# Tuning a minibinder against an Effusibacillus MFS transporter

The target is an MFS transporter from Effusibacillus, possibly just one domain of it: MGQVRGFFEYKILPEKRAAYLRWSPQWKQLMRAAGLDDFAVLESNQRPNQFLETFTVESIGQYESIVQGLTQQAAYRELRARLDELLEGGRERMKIWFFTEMC

The starting design is an 89-residue minibinder: GRLPLNPDDRRLLELIREARAVAREPPSDAAFAEIGRIAAEGIAVWRRVRDPDPRRYSRGFHYLEEILEIQGSMNDDERAWRRARASGL

Folding the sequences together gives this model.
């Protein structure tokens, strides 16, 4: 049974690190409430301020549905806009990856 | 270096521009219907080209997300607009 693991990768402006660390618990709470029960935020041990969000979904389609619901929430849009201010290179540089679990 | 835009990326960018334009219009039944159409087309475009290349997938998702955020904001505006009209009766 292949679940899908999703990843969001991005870098935070070094001068915005403290703001990001205040932001990320709120984001985690929102993502988990939306159904990403194992949502977590990780920082690279090799690249300071390089972060990876991780989560599991049944399919990319399920993730799409979760995002459609999230974008309807003012709380989501407010938090998402705050992240844009923290990102090195802006929203355009964020990467999303999906991998099917094979074992 | 940025990947070249394919036709679907270009269409999603056009839809963002259209969404932004309709969001600037005065509230009306037509404007709220139009943002719904734009969002539905954006979803359909992104679903058709769901590309396993992570760079294209990320860019397309980013474009779709922006369209959906505009729609969400306008849906809030629609509810407020309709409430105000009902209260005026």
């Amino acid at each position: 049974m292949g679940q899908v693991r999703g990843f969001f990768e991005y870098k935070i402006l070094p001068e915005k690190r403290a703001a990001y660390l205040r932001w990320s618990p709120q984001w985690k709470q929102l993502m988990r409430a939306a159904g990403l029960d194992d949502f977590a935020v990780l920082e690279s041990n090799q690249r300071p301020n390089q972060f990876l969000e991780t989560f599991t979904v049944e399919s990319i389609g399920q993730y799409e549905s979760i995002v459609q619901g999230l974008t309807q929430q003012a709380a989501y849009r407010e938090l998402r806009a705050r992240l844009d201010e923290l990102l090195e290179g802006g929203r355009e540089r964020m990467k999303i990856w999906f991998f099917t679990e094979m074992c | 270096g940025r990947l070249p835009l394919n036709p679907d990326d270009r269409r999603l960018l056009e839809l963002i521009r259209e969404a932004r334009a309709v969001a600037r219009e005065p509230p009306s039944d037509a404007a709220f219907a139009e943002i719904g159409r734009i969002a539905a087309e954006g979803i359909a475009v992104w679903r058709r080209v769901r590309d396993p290349d992570p760079r294209r997938y990320s860019r397309g998702f980013h474009y779709l997300e922006e369209i959906l955020e505009i729609q969400g904001s306008m849906n809030d505006d629609e509810r407020a607009w309709r409430r105000a009209r009902a209260s005026g009766l």

The site combines a helical stretch of the target, including Y63, E64, V67, T71, Q72, Y76 and R77, with strand residues such as F8, I96 and F98. The target's R80 and R91 add positive charge. The binder meets this surface mainly with its third helix and partly with its second.

All structures and binding effects here are computed, and experiments would be needed to confirm them. Each round applies swaps to the running best, initially the starting design.

## Round 1: R2→P, S58→E and E66→P

Together, R2→P, S58→E and E66→P are expected to reduce affinity sharply. The variant has no reliable bound structure. Beforehand, the binder's loop residue R2 has no lasting contact, while in helix 3 its S58 hydrogen-bonds to the backbone of target I96 and its E66 grazes target R91. Proline may disrupt the helix, and glutamate may not fit serine's place, but the effects cannot be separated.

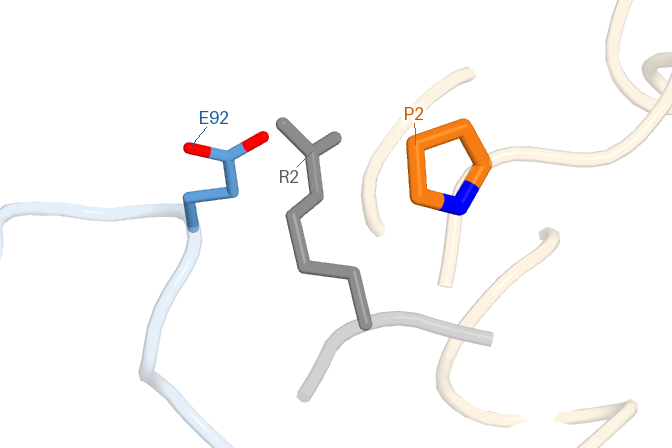
R2→P near target E92, with the variant laid onto the earlier pose; the old side chain is gray, the new one orange and target residues blue. Throughout, dashed lines are the polar contacts of just the one model drawn; the discussion ignores those that don't recur across predictions.

## Round 2: W46→K, F61→S and G72→D

The swaps W46→K, F61→S and G72→D are expected to hurt binding badly, and no convincing pose emerges. In the starting binder, W46 in helix 2 rests against target E64. In helix 3, F61 nestles among target F8, Y63 and V67, and G72 skims target T71, Q72 and R77. Losing aromatic surface and adding bulk at the glycine are both plausible causes.

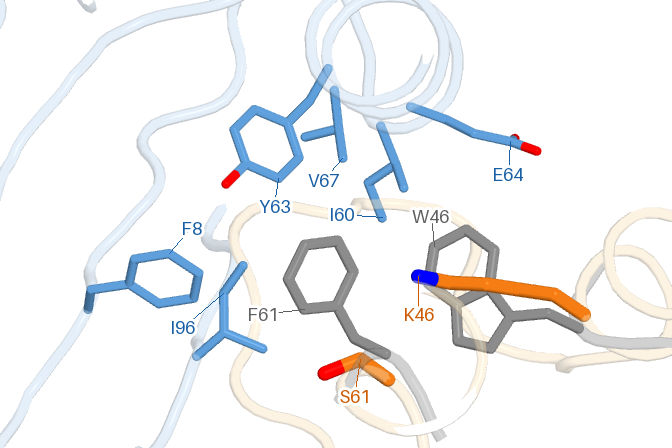
F61→S and W46→K laid onto the earlier pose, with target F8, Y63, E64 and V67.

## Round 3: L68→G

L68→G is expected to leave affinity about the same. The binder's leucine, in helix 3, lies against target Q68 and T71. Glycine gives up that packing but makes a backbone hydrogen bond to target Q72, which binder Q71 now bonds to as well. The leucine seems dispensable, perhaps because these polar contacts compensate. The swap is not kept.

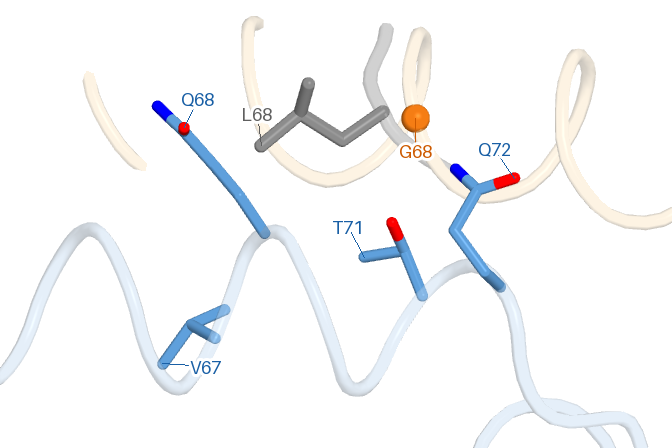
L68→G beside target V67, Q68, T71 and Q72.

## Round 4: W46→F

W46→F is expected to enhance affinity, and it gives a new running best. Either ring touches target E64, but the surroundings change. Binder Y57 gains a hydrogen bond to E64 as binder R47 loses its salt bridge there. The binder's H62 also reaches target F8, and its Q71 bonds to target Q72, while its I43 leaves target Q68. The smaller ring may let the helices settle more comfortably.

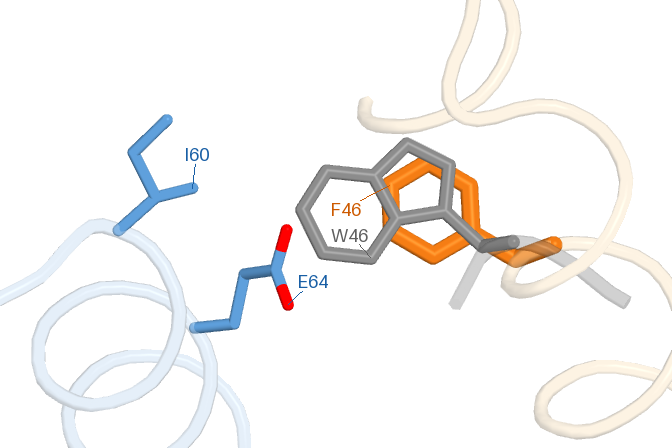
W46→F next to target I60 and E64.

## Round 5: H62→N

With H62→N, in helix 3, little change in affinity is expected. The binder's histidine contacts target F8, R91 and M94. Asparagine stays against R91 and hydrogen-bonds to its backbone, a natural role for a small amide. Meanwhile, binder E65 gains contact with target V67 but loses its salt bridge to R91. Gains and losses apparently cancel, and the running best stands.

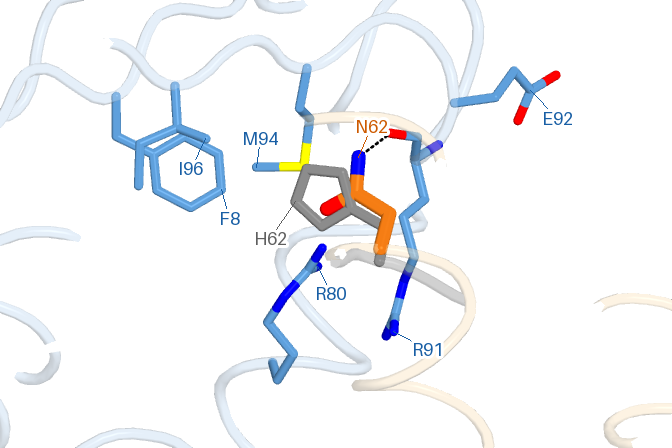
H62→N among target F8, R91, M94 and I96.

## Round 6: L68→H, Q71→S and D76→W

Combining L68→H, Q71→S and D76→W is expected to reduce affinity greatly. No dependable complex is predicted. These helix 3 swaps replace the leucine beside target Q68 and T71, shorten the side chain that bonds to target Q72, and remove the charge that pairs with target R77. Position 68 tolerates glycine, but it may not accept histidine, so all three remain suspects.

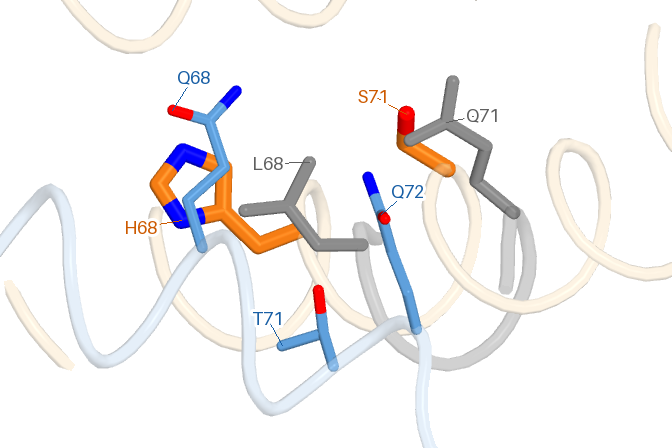
L68→H and Q71→S with target Q68, T71 and Q72.

## Round 7: F46→N, L68→S and G72→W

F46→N, L68→S and G72→W are jointly expected to hurt a great deal. The binder's N46 loses hold of target E64, and its S68 only brushes target T71. Tryptophan covers target T71, Q72 and R77, yet binder Q71 and N75 both lose their hydrogen bonds to Q72. The large ring may push this end of the helix away, although the other swaps could contribute.

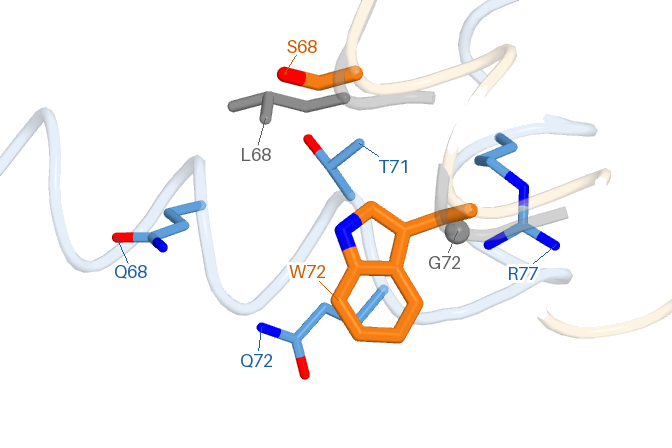
G72→W and L68→S facing target Q68, T71, Q72 and R77.

## Round 8: H62→N and E66→K

Pairing H62→N with E66→K is expected to make no real difference, so neither is kept. Binder N62 hydrogen-bonds to the backbone of target R91 and M94, while binder Q71 loses its bond to target Q72. Lysine at 66, like the glutamate before it, only grazes R91, which may explain why the charge reversal is tolerated.

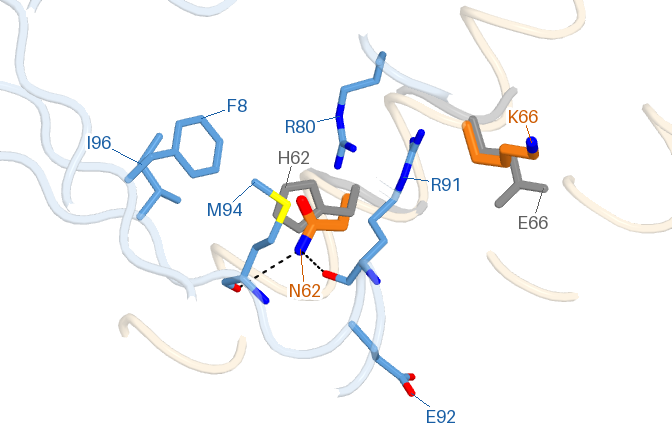
H62→N and E66→K near target F8, R91, E92 and M94.

## Round 9: Y57→L and F61→N

For Y57→L with F61→N, both in helix 3, a large drop in affinity is expected. Leucine preserves the contact with target I96 and F98 but has no hydroxyl to bond to target E64. Asparagine makes only glancing contact where phenylalanine lay against target Y63, V67 and I96. Binder E65 also loses its hydrogen bond to target Y76. A small polar group probably covers this hydrophobic patch poorly, though the tyrosine's loss may matter too.

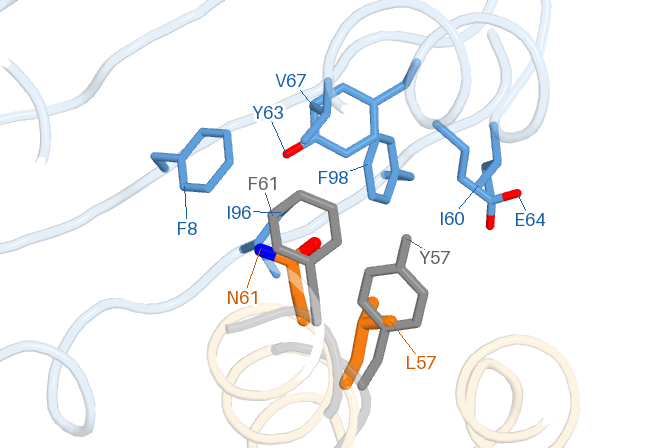
Y57→L and F61→N with target Y63, E64, V67, I96 and F98.

## Round 10: E25→R

E25→R is expected neither to help nor to hurt. This binder loop position has no lasting contact with the target under either charge, and the running best is unchanged.

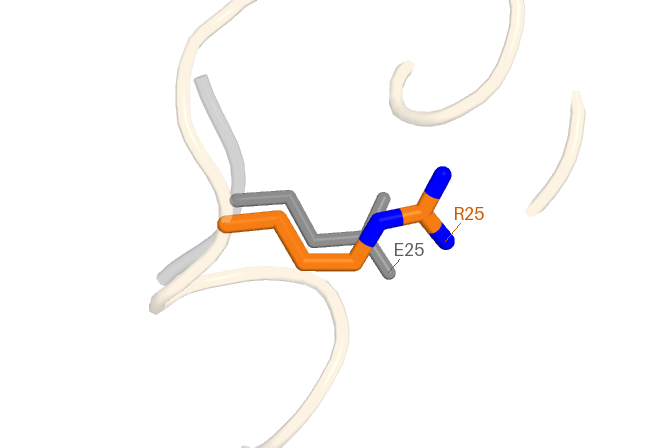
E25→R, with no target residue close enough to draw.

## Round 11: V22→A

After V22→A, expected affinity stays much as it was. The position lies in the binder's first helix, where neither valine nor alanine engages the target. The swap is set aside.

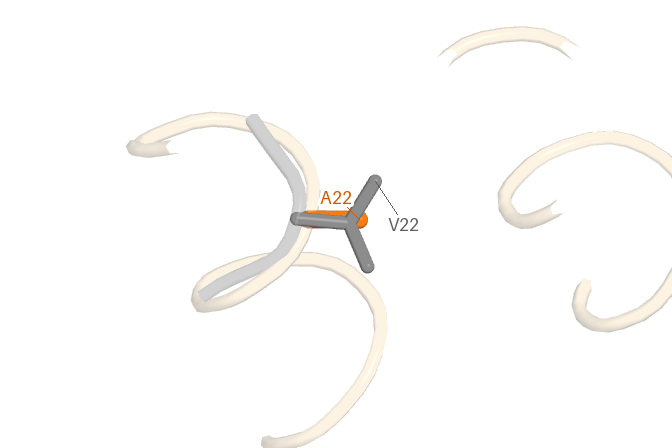
V22→A, with no target residue near enough to show.

## Round 12: E69→Q

E69→Q, in helix 3, is expected to have little effect and is not adopted. Glutamine keeps the contact with target T71 and R77 and adds target Y76, but cannot form glutamate's salt bridge with target R91. Binder E65 loses its own bridge to R91 as well. In this design, a side chain of similar shape seems to serve without the charge.

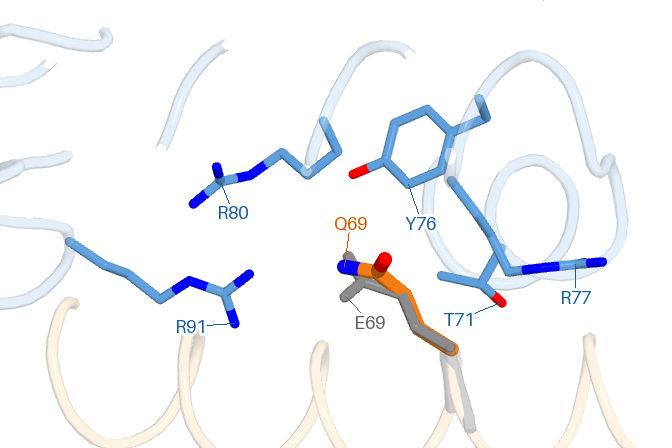
E69→Q among target T71, Y76, R77 and R91.

## Round 13: G72→P

G72→P alone is expected to reduce affinity severely. Proline presses against target T71 and Q72, which glycine only skimmed, and binder Q71 and N75 lose their hydrogen bonds to Q72. As with tryptophan, a side chain here may crowd the approach to the target. Proline could also distort the helix, since it lacks a backbone NH.

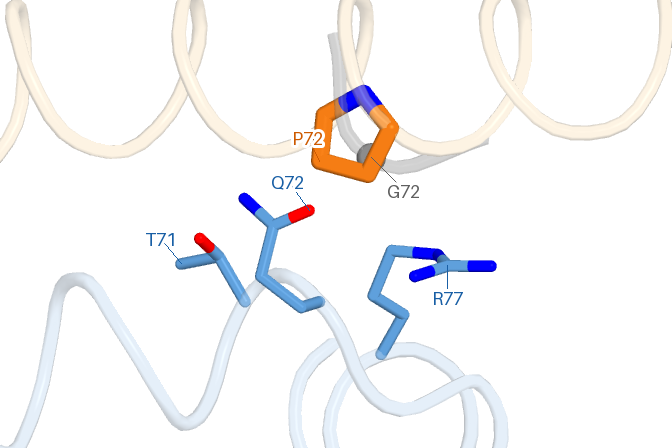
G72→P against target T71, Q72 and R77.

## Round 14: E25→R, P52→A and H62→N

The combination of E25→R, P52→A and H62→N is expected to help, and all three enter the running best. Binder N62 again bonds to the backbone of target R91 and M94. Binder Y57 gains packing against target E64, while binder P54 leaves target W97 and binder E65 loses its bridge to R91.

Positions 25 and 52 make no lasting target contact, and E25→R and H62→N were each neutral alone. Alanine at 52 might ease the geometry of helix 2, but it is never tested separately, and the contacts do not explain the gain.

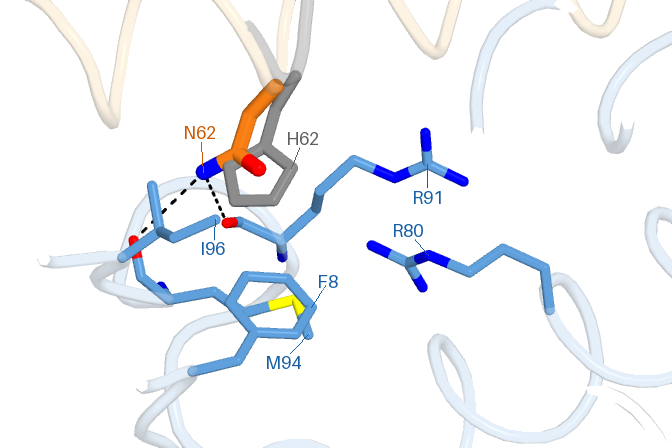
H62→N beside target F8, R91, M94 and I96.

## Round 15: V22→A

V22→A, applied to the updated running best, is expected to leave affinity essentially unchanged. This helix 1 position still sits outside the interface, and valine stays.

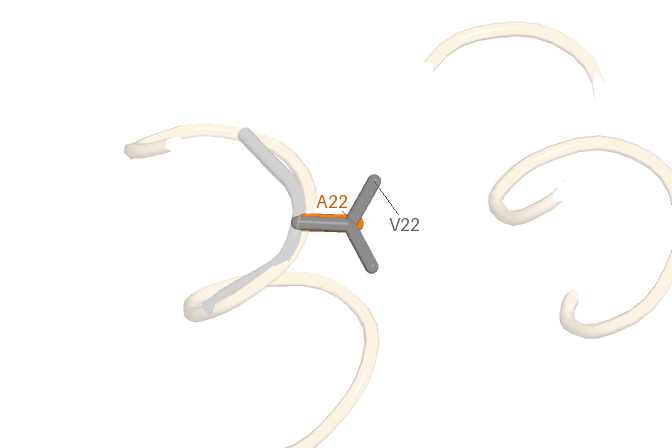
V22→A, with no target residue within drawing range.

## Round 16: F46→Y and E66→D

Making F46→Y and E66→D together is expected to hurt, so neither is kept. Both binder positions go from faint to closer contact: tyrosine hydrogen-bonds to target E64, and aspartate forms a salt bridge with target R91. However, binder Y57 loses its packing against E64. The new hydroxyl may disturb that arrangement, or aspartate may destabilize helix 3. The added bonds do not account for the result.

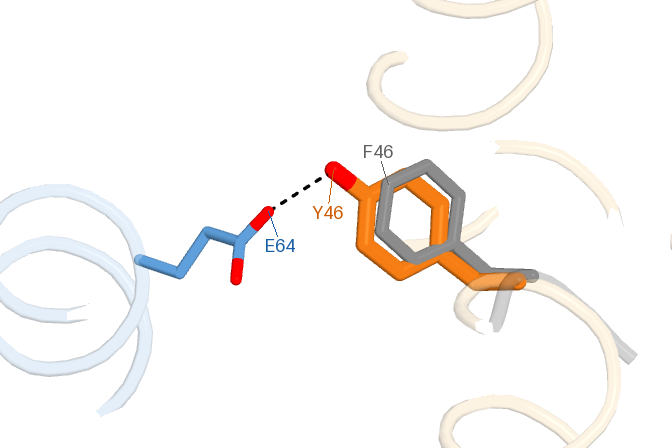
F46→Y next to target E64.

## Round 17: E65→T and Q71→D

E65→T plus Q71→D, both in helix 3, is expected to enhance affinity, and the pair is carried forward. Binder E65 had touched target V67, bonded to Y76 and paired with R80. Threonine instead hydrogen-bonds to target R91, and binder E69 takes over the bond to Y76, perhaps because the shorter neighbor leaves room.

Aspartate at 71 hydrogen-bonds to target Q72, which the glutamine was by now only grazing. A carboxylate is a good acceptor for that amide. Either swap, or both, could drive the gain.

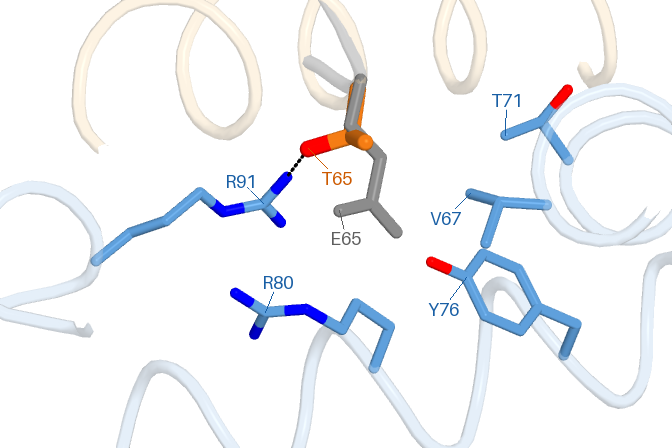
E65→T with target V67, Y76, R80 and R91.

## Round 18: G72→N

G72→N is expected to reduce affinity and is not kept. Asparagine sits against target T71 and Q72 and hydrogen-bonds to T71. In exchange, binder D71 and N75 lose their bonds to Q72, and binder T65 loses its bond to target R91. Even a modest side chain appears to displace useful neighbors, consistent with the other variants at this position.

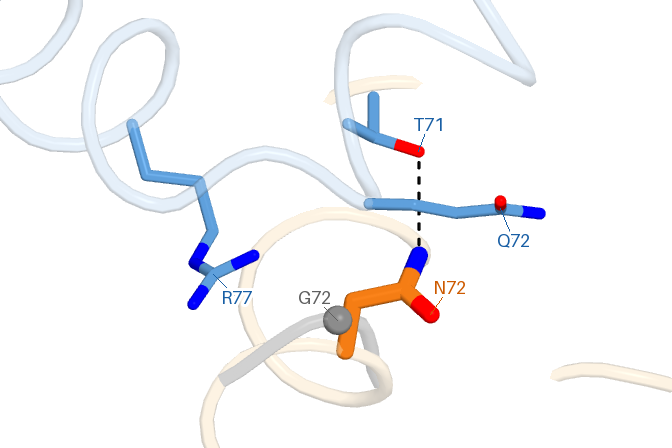
G72→N beside target T71, Q72 and R77.

## The resulting design

The best design overall comes from round 17: GRLPLNPDDRRLLELIREARAVARRPPSDAAFAEIGRIAAEGIAVFRRVRDADPRRYSRGFNYLTEILEIDGSMNDDERAWRRARASGL

It carries E25→R, W46→F, P52→A, H62→N, E65→T and Q71→D. It is expected to bind much more strongly than the starting design, and its interface is predicted with confidence. At the edges, binder R2 and R50 form salt bridges with target E92 and E64 respectively, although R2 also lies near the like charge of target R93.

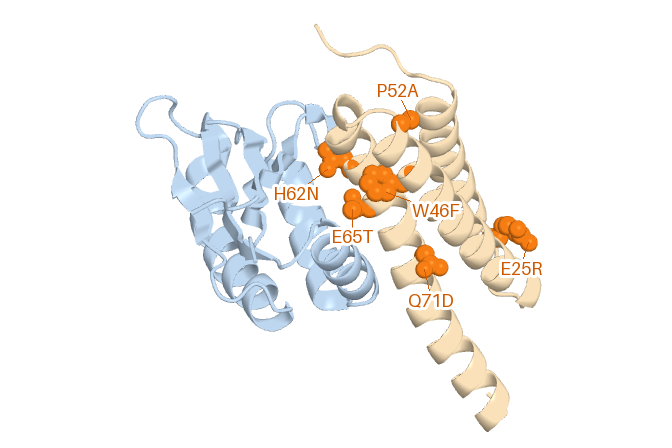
The final complex, with the target pale blue, the binder pale orange and side chains that differ from the start as orange spheres.

## What this target wants from a binder

The predictions favor aromatic cover for the hydrophobic patch. Binder F61 lies against target F8, Y63 and V67, while binder Y57 covers target I60, I96 and F98 and bonds to E64. The evidence for keeping them comes from combined swaps. Nearby, at binder position 46, phenylalanine is favored over tryptophan.

Around that patch, the favored design uses short polar side chains. Binder S58 and N62 bond to the target's backbone, T65 to target R91, and D71 and N75 to target Q72. The binder's acidic E66 and E69 pair with target R91, and its D76 with R77, though earlier designs tolerated losing the negative charge at 66 or 69. Binder position 68 also tolerated losing its side chain.

The predictions favor glycine at binder position 72, where every replacement appeared in a design expected to bind more weakly. They argue against proline in helix 3, small polar residues at 61, and new contacts that cost the hydrogen bonds to target Q72.